# An antibody Fv against ribonuclease T1, edit by edit

Our target was ribonuclease T1: MQFKALIVSLLAVAAQAAPASPNEERSAIEKRATTCGSTYYTTAQVNAAANAACQHVRAGTQAGSSNYPHRYNNYEGFNFKASGPWQEFPLRSSGVYTGGSPGADRVIINGNCAIAGQITHTGASGNAFVGCSGTTLG

We started from this Fv, numbered sequentially along each chain: VH: EVQLVQSGAEVKKPGSSVKVSCKASGGTISNHALSWVRQAPGQGLEWMGAISQIFDYINYAQKFQGRVTITADESTSTAYMELSSLRSEDTAVYYCARGGHKTLAFEYWGQGTLVTVSS VL: NFMLTQPHSVSESPGKTVTISCTRSSGSIDSKNLQWYQQRPGSAPTTVIYEGSKRPSGVPDRFSGSIDSSSNSASLTISGLKTEDEADYYCQSYDFTTPQNIFGGGTKLTVL

Predicted complex (target, then binder):
């Protein structure tokens, strides 16, 4: 078993793709603008939503009276850029979500506050999600 | 009404470990941050760490990193704090405290558990 | 990270008013992130002020809190002091950068 870039002495590591190295994962996520349906989000907007989600995770809180952030299980099977477990948090063009209607769009983060992707109900059936630009199904 | 009930006082020898429990009644701990805070005799409050089950997130104060383990059992609404390699300066009252849903305040506190470390 | 500094002790007579300060060493003090706890001898702490100035249900209105951004400090004010107010008082804030909860050193209030 070979060591991962995370400097873990592992007894057995499947030949699965290791999680991206911390630098590669962070660089790819931090530079990603995205489009969800017809709504464009700048890198700054995505990062602000992800940072707000991260602050809630670290403090053990949720926005306003909402249940956001909360666990996202990835039943749809997206090829996320960061390993789970994941949390979903509303992504709004009007500003950082603080409660109220969540809208259709989400940023997804993991426990290390890395951005895993962006997903949306726009263009999906029922309560399902589809990927925003740059977030693909596996 | 939420109440946090902690396990009883313990007397320990240096080098051993202690595990303190904190059981919630009248509410849950899984949807809130649950912290451990200690207070040595005549001293102030010192935060040790927290668990947030809804986020699978555990956070330890750097001073205790490597000696403290915080766990929780959702099915029993019980959290645990284990402190290893005990020293005489670990003699303190250990409190559990539950954070708020949308505030940074500790809204509920356990009664405290005295841990005495003496040879 | 930052520290929260409180006077070690204060004392005042029944019926009078006392103010306990809490000064943050770095970064701006934020009313959404400043709490006060009362701890009577032999008891667990209880919240008397959260979010800078809000009182939980059951806390008398003679307890009040304020923020002074120019001195980067918070104050707990207790008017109409009663002997039952004799306790230790702690301020607390969360530090999102480390991350961790930070307590002030505590202030012993004596009512004489």
């Amino acid at each position: 078993m070979q060591f991962k870039a995370l400097i873990v002495s592992l007894l057995a590591v499947a030949a699965q793709a290791a999680p991206a190295s911390p630098n590669e994962e962070r660089s790819a996520i931090e530079k990603r603008a995205t489009t969800c349906g017809s709504t464009y989000y700048t890198t700054a907007q995505v990062n602000a939503a992800a940072n707000a989600a991260c602050q809630h995770v670290r403090a053990g809180t949720q926005a306003g009276s909402s249940n956001y952030p909360h666990r996202y299980n990835n039943y749809e099977g997206f090829n996320f850029k960061a390993s789970g477990p994941w949390q979903e948090f509303p992504l709004r063009s009007s500003g950082v979500y603080t409660g109220g209607s969540p809208g259709a769009d989400r940023v997804i983060i993991n426990g290390n506050c890395a951005i895993a992707g962006q997903i949306t109900h726009t263009g999906a059936s029922g309560n399902a999600f589809v990927g925003c630009s740059g977030t693909t199904l596996g | 009404e939420v109440q946090l009930v902690q396990s009883g006082a313990e007397v320990k020898k240096p080098g051993s470990s202690v595990k303190v429990s904190c059981k919630a009644s009248g509410g849950t701990i899984s949807n809130h941050a649950l912290s451990w805070v200690r207070q040595a005799p005549g001293q102030g409050l010192e935060w040790m760490g927290a668990i947030s089950q809804i986020f699978d997130y555990i956070n330890y104060a750097q001073k205790f990193q490597g000696r403290v383990t915080i766990t929780a059992d959702e099915s029993t609404s019980t959290a645990y704090m284990e402190l290893s390699s005990l020293r005489s300066e670990d003699t303190a009252v250990y409190y559990c405290a539950r954070g708020g849903h949308k505030t940074l305040a500790f809204e509920y506190w356990g009664q405290g558990t005295l841990v005495t470390v003496s040879s | 990270n930052f520290m929260l500094t409180q006077p070690h002790s204060v004392s005042e007579s029944p019926g009078k008013t006392v103010t306990i300060s809490c000064t943050r060493s770095s970064g701006s003090i934020d009313s959404k992130n400043l709490q006060w706890y009362q701890q009577r001898p032999g008891s667990a702490p209880t919240t008397v002020i959260y979010e800078g100035s809000k009182r939980p249900s059951g806390v008398p209105d003679r307890f009040s809190g304020s923020i002074d951004s120019s001195s980067n400090s918070a104050s707990l004010t207790i008017s109409g002091l009663k002997t039952e107010d004799e306790a230790d008082y702690y301020c607390q804030s969360y530090d999102f950068t480390t991350p961790q909860n930070i307590f002030g050193g505590g202030t012993k209030l004596t009512v004489l």

Every structure and every effect on binding here was computed, not measured.

## 1. VH Phe55 to alanine

Our first edit, alanine in place of VH Phe55, ranked far lower than the start. In CDR-H2, the phenylalanine had nestled among the target's Val57, Gly60, Thr61, Pro69 and Gln87. With only a methyl group there, the complex could not be modelled reliably, which suggested that the ring was an anchor. The start remained the running best.

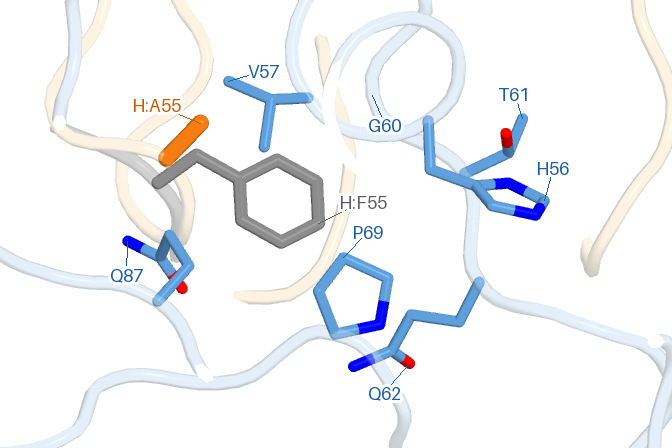
Alanine (new, orange) in place of VH Phe55 (old, gray), overlaid on the earlier pose, with target residues including Val57, Pro69 and Gln87 in blue. Only one of the repeated predictions is pictured each time, with dashes for its possible hydrogen bonds; only those that persist from model to model count as bonds in the text.

## 2. VH Phe55 to tyrosine

Tyrosine in place of VH Phe55 was predicted to improve binding. The ring kept most of its neighbours, reached the target's His56 and formed a hydrogen bond to the target backbone at Thr61. Tyrosine is phenylalanine plus a hydroxyl, so it plausibly added a polar link while preserving the aromatic fit. This became the running best.

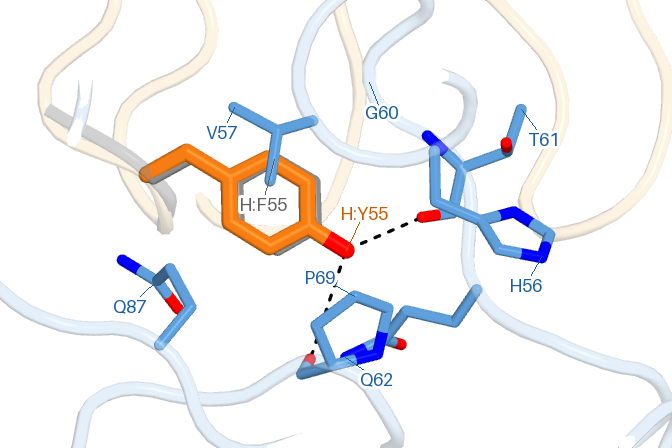
Tyrosine in place of VH Phe55, with the target's His56, Val57, Thr61 and Pro69.

## 3. VL Phe96 to glutamine

Over in CDR-L3, glutamine in place of VL Phe96 ranked far lower and was dropped. The phenylalanine had rested against Gln55 in a target helix, and the variant gave no trustworthy binding arrangement. Even a polar residue can offer a surface to a flat ring, and a flexible amide was probably a poor substitute for that ring.

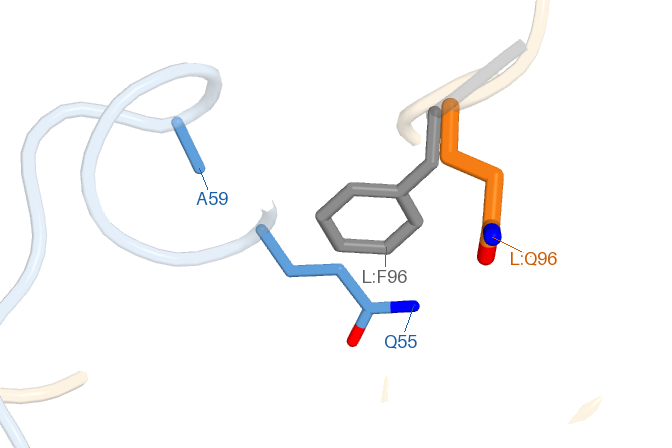
Glutamine in place of VL Phe96, overlaid on the earlier pose, with the target's Gln55 and Ala59.

## 4. VH Lys102 to arginine

Arginine in place of VH Lys102 left predicted binding about the same. At this CDR-H3 position, both long, positive side chains lay against the target's Gly64, so arginine's broader tip apparently added little. Lysine stayed.

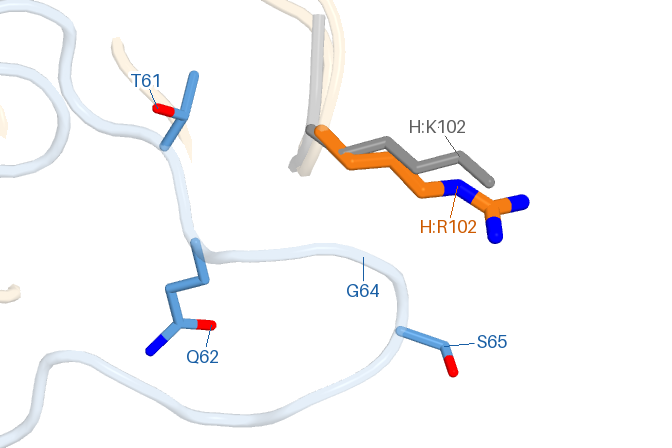
Arginine in place of VH Lys102, with the target's Gln62, Gly64 and Ser65.

## 5. VH Ile54 to threonine

Threonine in place of VH Ile54 was predicted to impair binding severely and was not kept. The isoleucine, in CDR-H2, had leaned on the target's Gln62, whereas the variant could not be placed with confidence. Both residues branch near the backbone, so the loss of nonpolar bulk may have been what mattered.

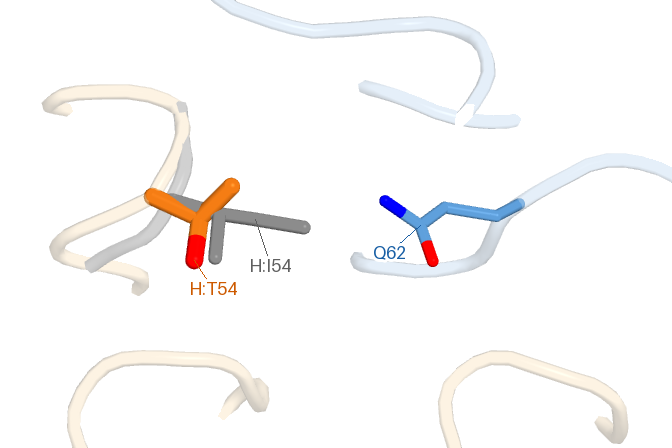
Threonine in place of VH Ile54, with the target's Gln62.

## 6. VH Gly100 to aspartate

With aspartate in place of VH Gly100, the design ranked far lower. This CDR-H3 glycine had only grazed the target's Gly60 and Thr61, yet the variant yielded no dependable complex. Such faint contacts hardly explained the drop; perhaps the loop needed glycine's small size or backbone freedom. Glycine stayed.

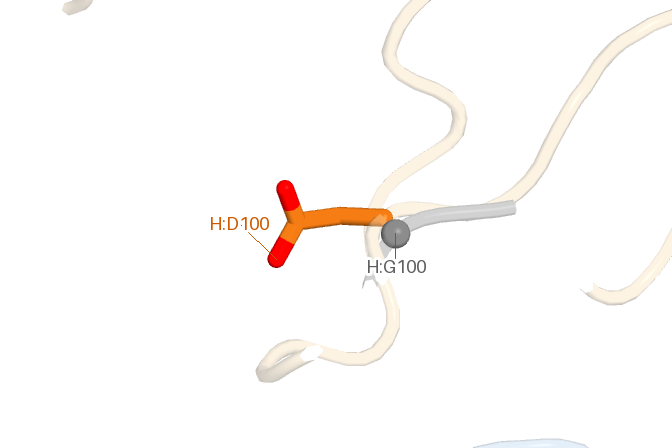
Aspartate in place of VH Gly100, with no target residue near enough to show.

## 7. VH Gly100 to tyrosine

Tyrosine in place of VH Gly100 ranked lower than the running best. The ring merely brushed the target's Thr61, but look next door. Although VH Lys102 gained contact with the target's Ser65, VH His101 lost its side-chain hydrogen bond and packing with the target's Gln62, along with its bond to the Ser66 backbone. A side chain here seemed to disturb its neighbour, and glycine stayed again.

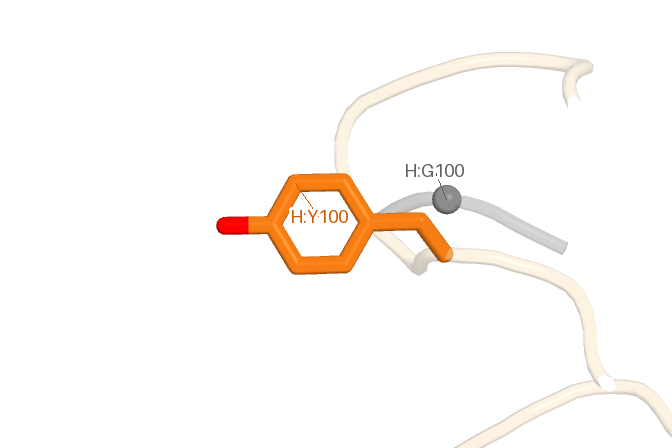
Tyrosine in place of VH Gly100, with no target residue close enough to appear.

## 8. VH Leu104 to isoleucine

Further along CDR-H3, isoleucine in place of VH Leu104 was predicted to impair binding. Leucine had lightly touched the target's Ala59 and Thr61, and isoleucine reached only Thr61. Moving the branch point may have worsened the fit, though contacts this light could not settle the matter. Leucine was retained.

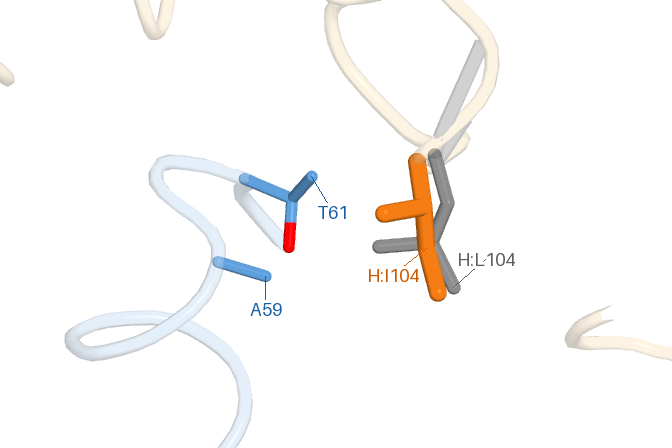
Isoleucine in place of VH Leu104, with the target's Ala59 and Thr61.

## 9. VL Pro99 to glutamine

Glutamine in place of VL Pro99 ranked far lower and was set aside. The proline had sat against the target's Arg58, and without it the Fv's placement was uncertain. Proline restricts the backbone, so it may have held CDR-L3 in a shape that suited the target helix.

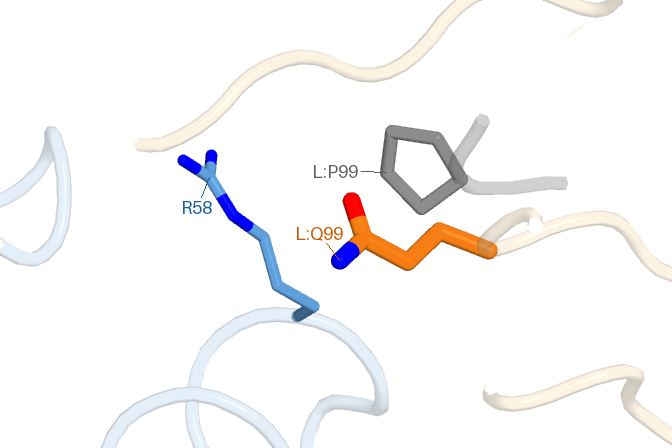
Glutamine in place of VL Pro99, with the target's Arg58.

## 10. VH Ser52 to valine

Back in CDR-H2, valine in place of VH Ser52 was predicted to improve binding greatly. Serine had skimmed the target's Val57 and Gly60, while valine pressed against Gly60. Glycine leaves its backbone exposed, and valine's branched, nonpolar side chain probably filled the space over it.

Nearby, VH Tyr55 gained a hydrogen bond to the target's Gln62 and lost touch with its His56, while VH Ile54 came away from Gln62. Valine joined Tyr55 in the running best.

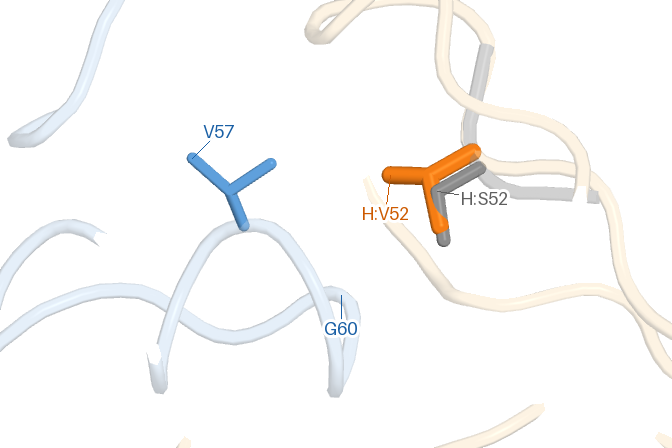
Valine in place of VH Ser52, with the target's Val57 and Gly60.

## 11. VH His101 to arginine

Arginine in place of VH His101 ranked higher. It kept histidine's backbone and side-chain hydrogen bonds to the target's Gln62, but gave up the packing there and the bonds to the target backbone at Gly64 and Ser66. Its CDR-H3 neighbour Lys102, however, gained hydrogen bonds to Gln62 and the Gly64 backbone, plus contact with the target's Ser65.

Elsewhere, VH Tyr55 lost its bond to Gln62, VH Asp56 its salt bridge with the target's Arg71, and VL Tyr94 its packing against the target's Arg58. The new Lys102 contacts may have outweighed all this, but the balance was not obvious. Arginine was carried forward.

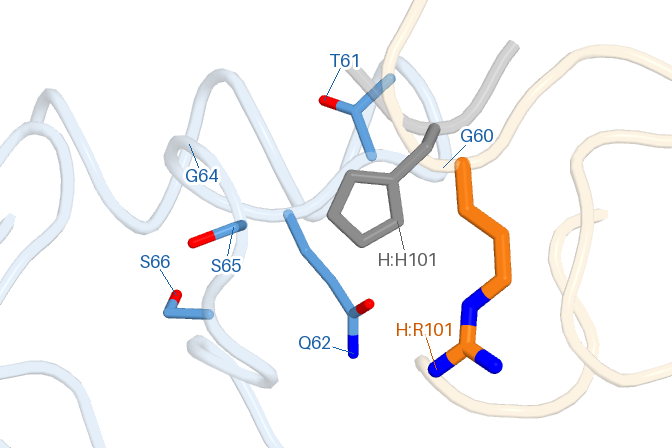
Arginine in place of VH His101, with the target's Gln62, Gly64, Ser65 and Ser66.

## 12. VH Tyr55 to tryptophan

Tryptophan in place of VH Tyr55 was predicted to impair binding. On the target, the larger ring kept Val57 and Gln87 but traded His56, Gly60 and Pro69 for His70 and Arg71. Tyrosine's hydrogen bonds to the target backbone, by then at Thr61 and Pro69, disappeared. The Fv also shifted, and VH Lys102 lost its bond to the target's Gly64. The site seemed sized for a single ring, and tyrosine stayed.

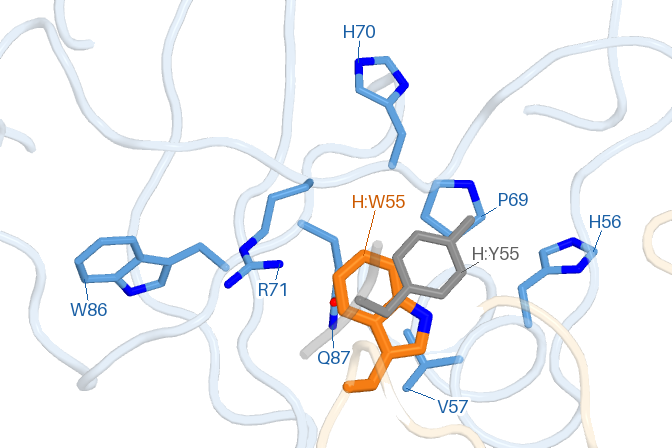
Tryptophan in place of VH Tyr55, with the target's Val57, Pro69, His70, Arg71 and Gln87.

## 13. VH Thr103 to histidine

Histidine in place of VH Thr103 ranked about level with the running best. The Fv moved on the target, but either CDR-H3 residue made only glancing contact with the target's Thr61, suggesting a minor role for this side chain. Threonine remained.

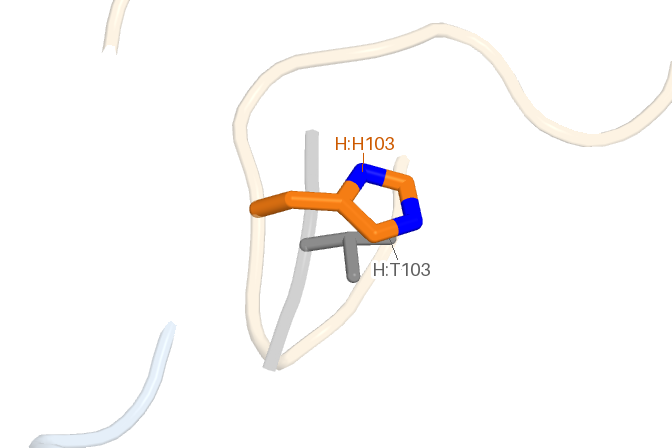
Histidine in place of VH Thr103, with no target residue within drawing range.

## 14. VH Val52 to alanine

Alanine in place of VH Val52 ranked far lower. Valine's close fit against the target's Gly60 gave way to faint contacts with Val57 and Gly60, much like serine's. Being nonpolar was apparently not enough without valine's bulk, and valine was kept.

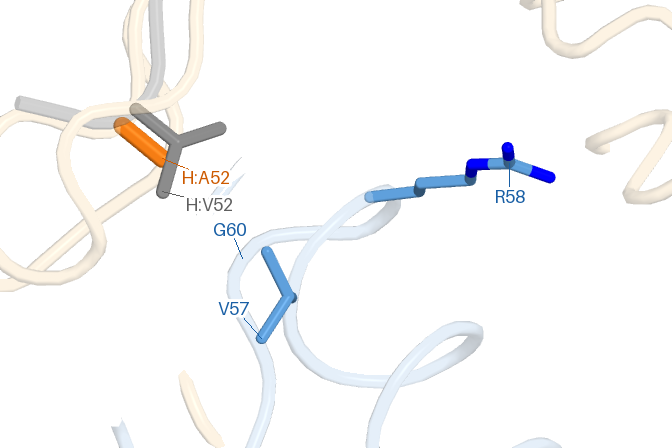
Alanine in place of VH Val52, with the target's Val57, Arg58 and Gly60.

## 15. VL Pro99 to asparagine

Asparagine in place of VL Pro99 was predicted to impair binding. By then proline only grazed the target's Arg58, and asparagine actually sat more closely against it, so contact did not explain the result. As with glutamine, losing proline's backbone restraint was a plausible cause. Proline stayed.

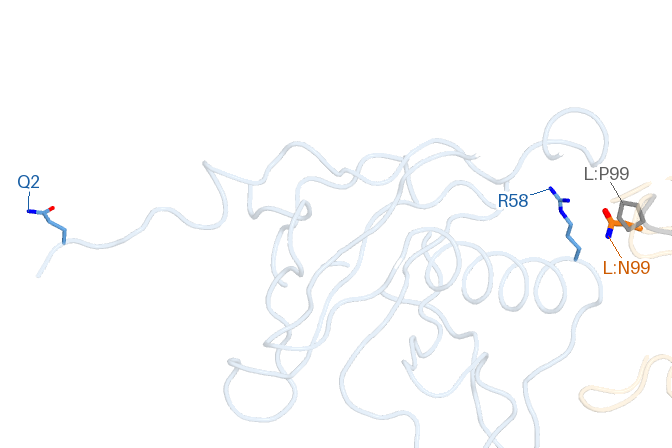
Asparagine in place of VL Pro99, with the target's Gln2 and Arg58.

## What this target wanted

The overall best carried Val52, Tyr55 and Arg101, all in VH. It ranked far higher than the start and had a confidently predicted interface.

Its sequence was: VH: EVQLVQSGAEVKKPGSSVKVSCKASGGTISNHALSWVRQAPGQGLEWMGAIVQIYDYINYAQKFQGRVTITADESTSTAYMELSSLRSEDTAVYYCARGGRKTLAFEYWGQGTLVTVSS VL: NFMLTQPHSVSESPGKTVTISCTRSSGSIDSKNLQWYQQRPGSAPTTVIYEGSKRPSGVPDRFSGSIDSSSNSASLTISGLKTEDEADYYCQSYDFTTPQNIFGGGTKLTVL

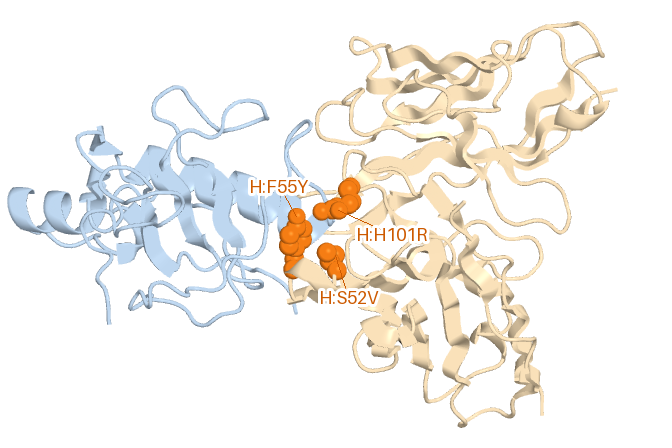
The whole final complex, with the target pale blue, the Fv pale orange and the side chains that differ from the start as orange spheres.

So what should we take away? In CDR-H2, the predictions favored branched, nonpolar valine at VH 52, over the target's Gly60, and tyrosine at VH 55, with its ring among the target's Val57, Pro69 and Gln87 and hydrogen bonds to the nearby backbone. VH Tyr57 and VL Tyr94 also met the target helix, but were never varied.

Along the target loop from Gln62 to Ser66, they favored long hydrogen-bond donors: arginine at VH 101, with lysine or arginine at VH 102. They also favored keeping nonpolar bulk at VH Ile54, leucine's shape at VH 104 and the ring of VL Phe96 against the target's Gln55.

Finally, the predictions argued against small residues at VH 52 and 55, an oversized ring at VH 55, and the polar substitutes tried at VH 54 and VL 96. They also disfavored replacing VH Gly100 or VL Pro99, which touched the target only lightly but probably shaped the loops that held it.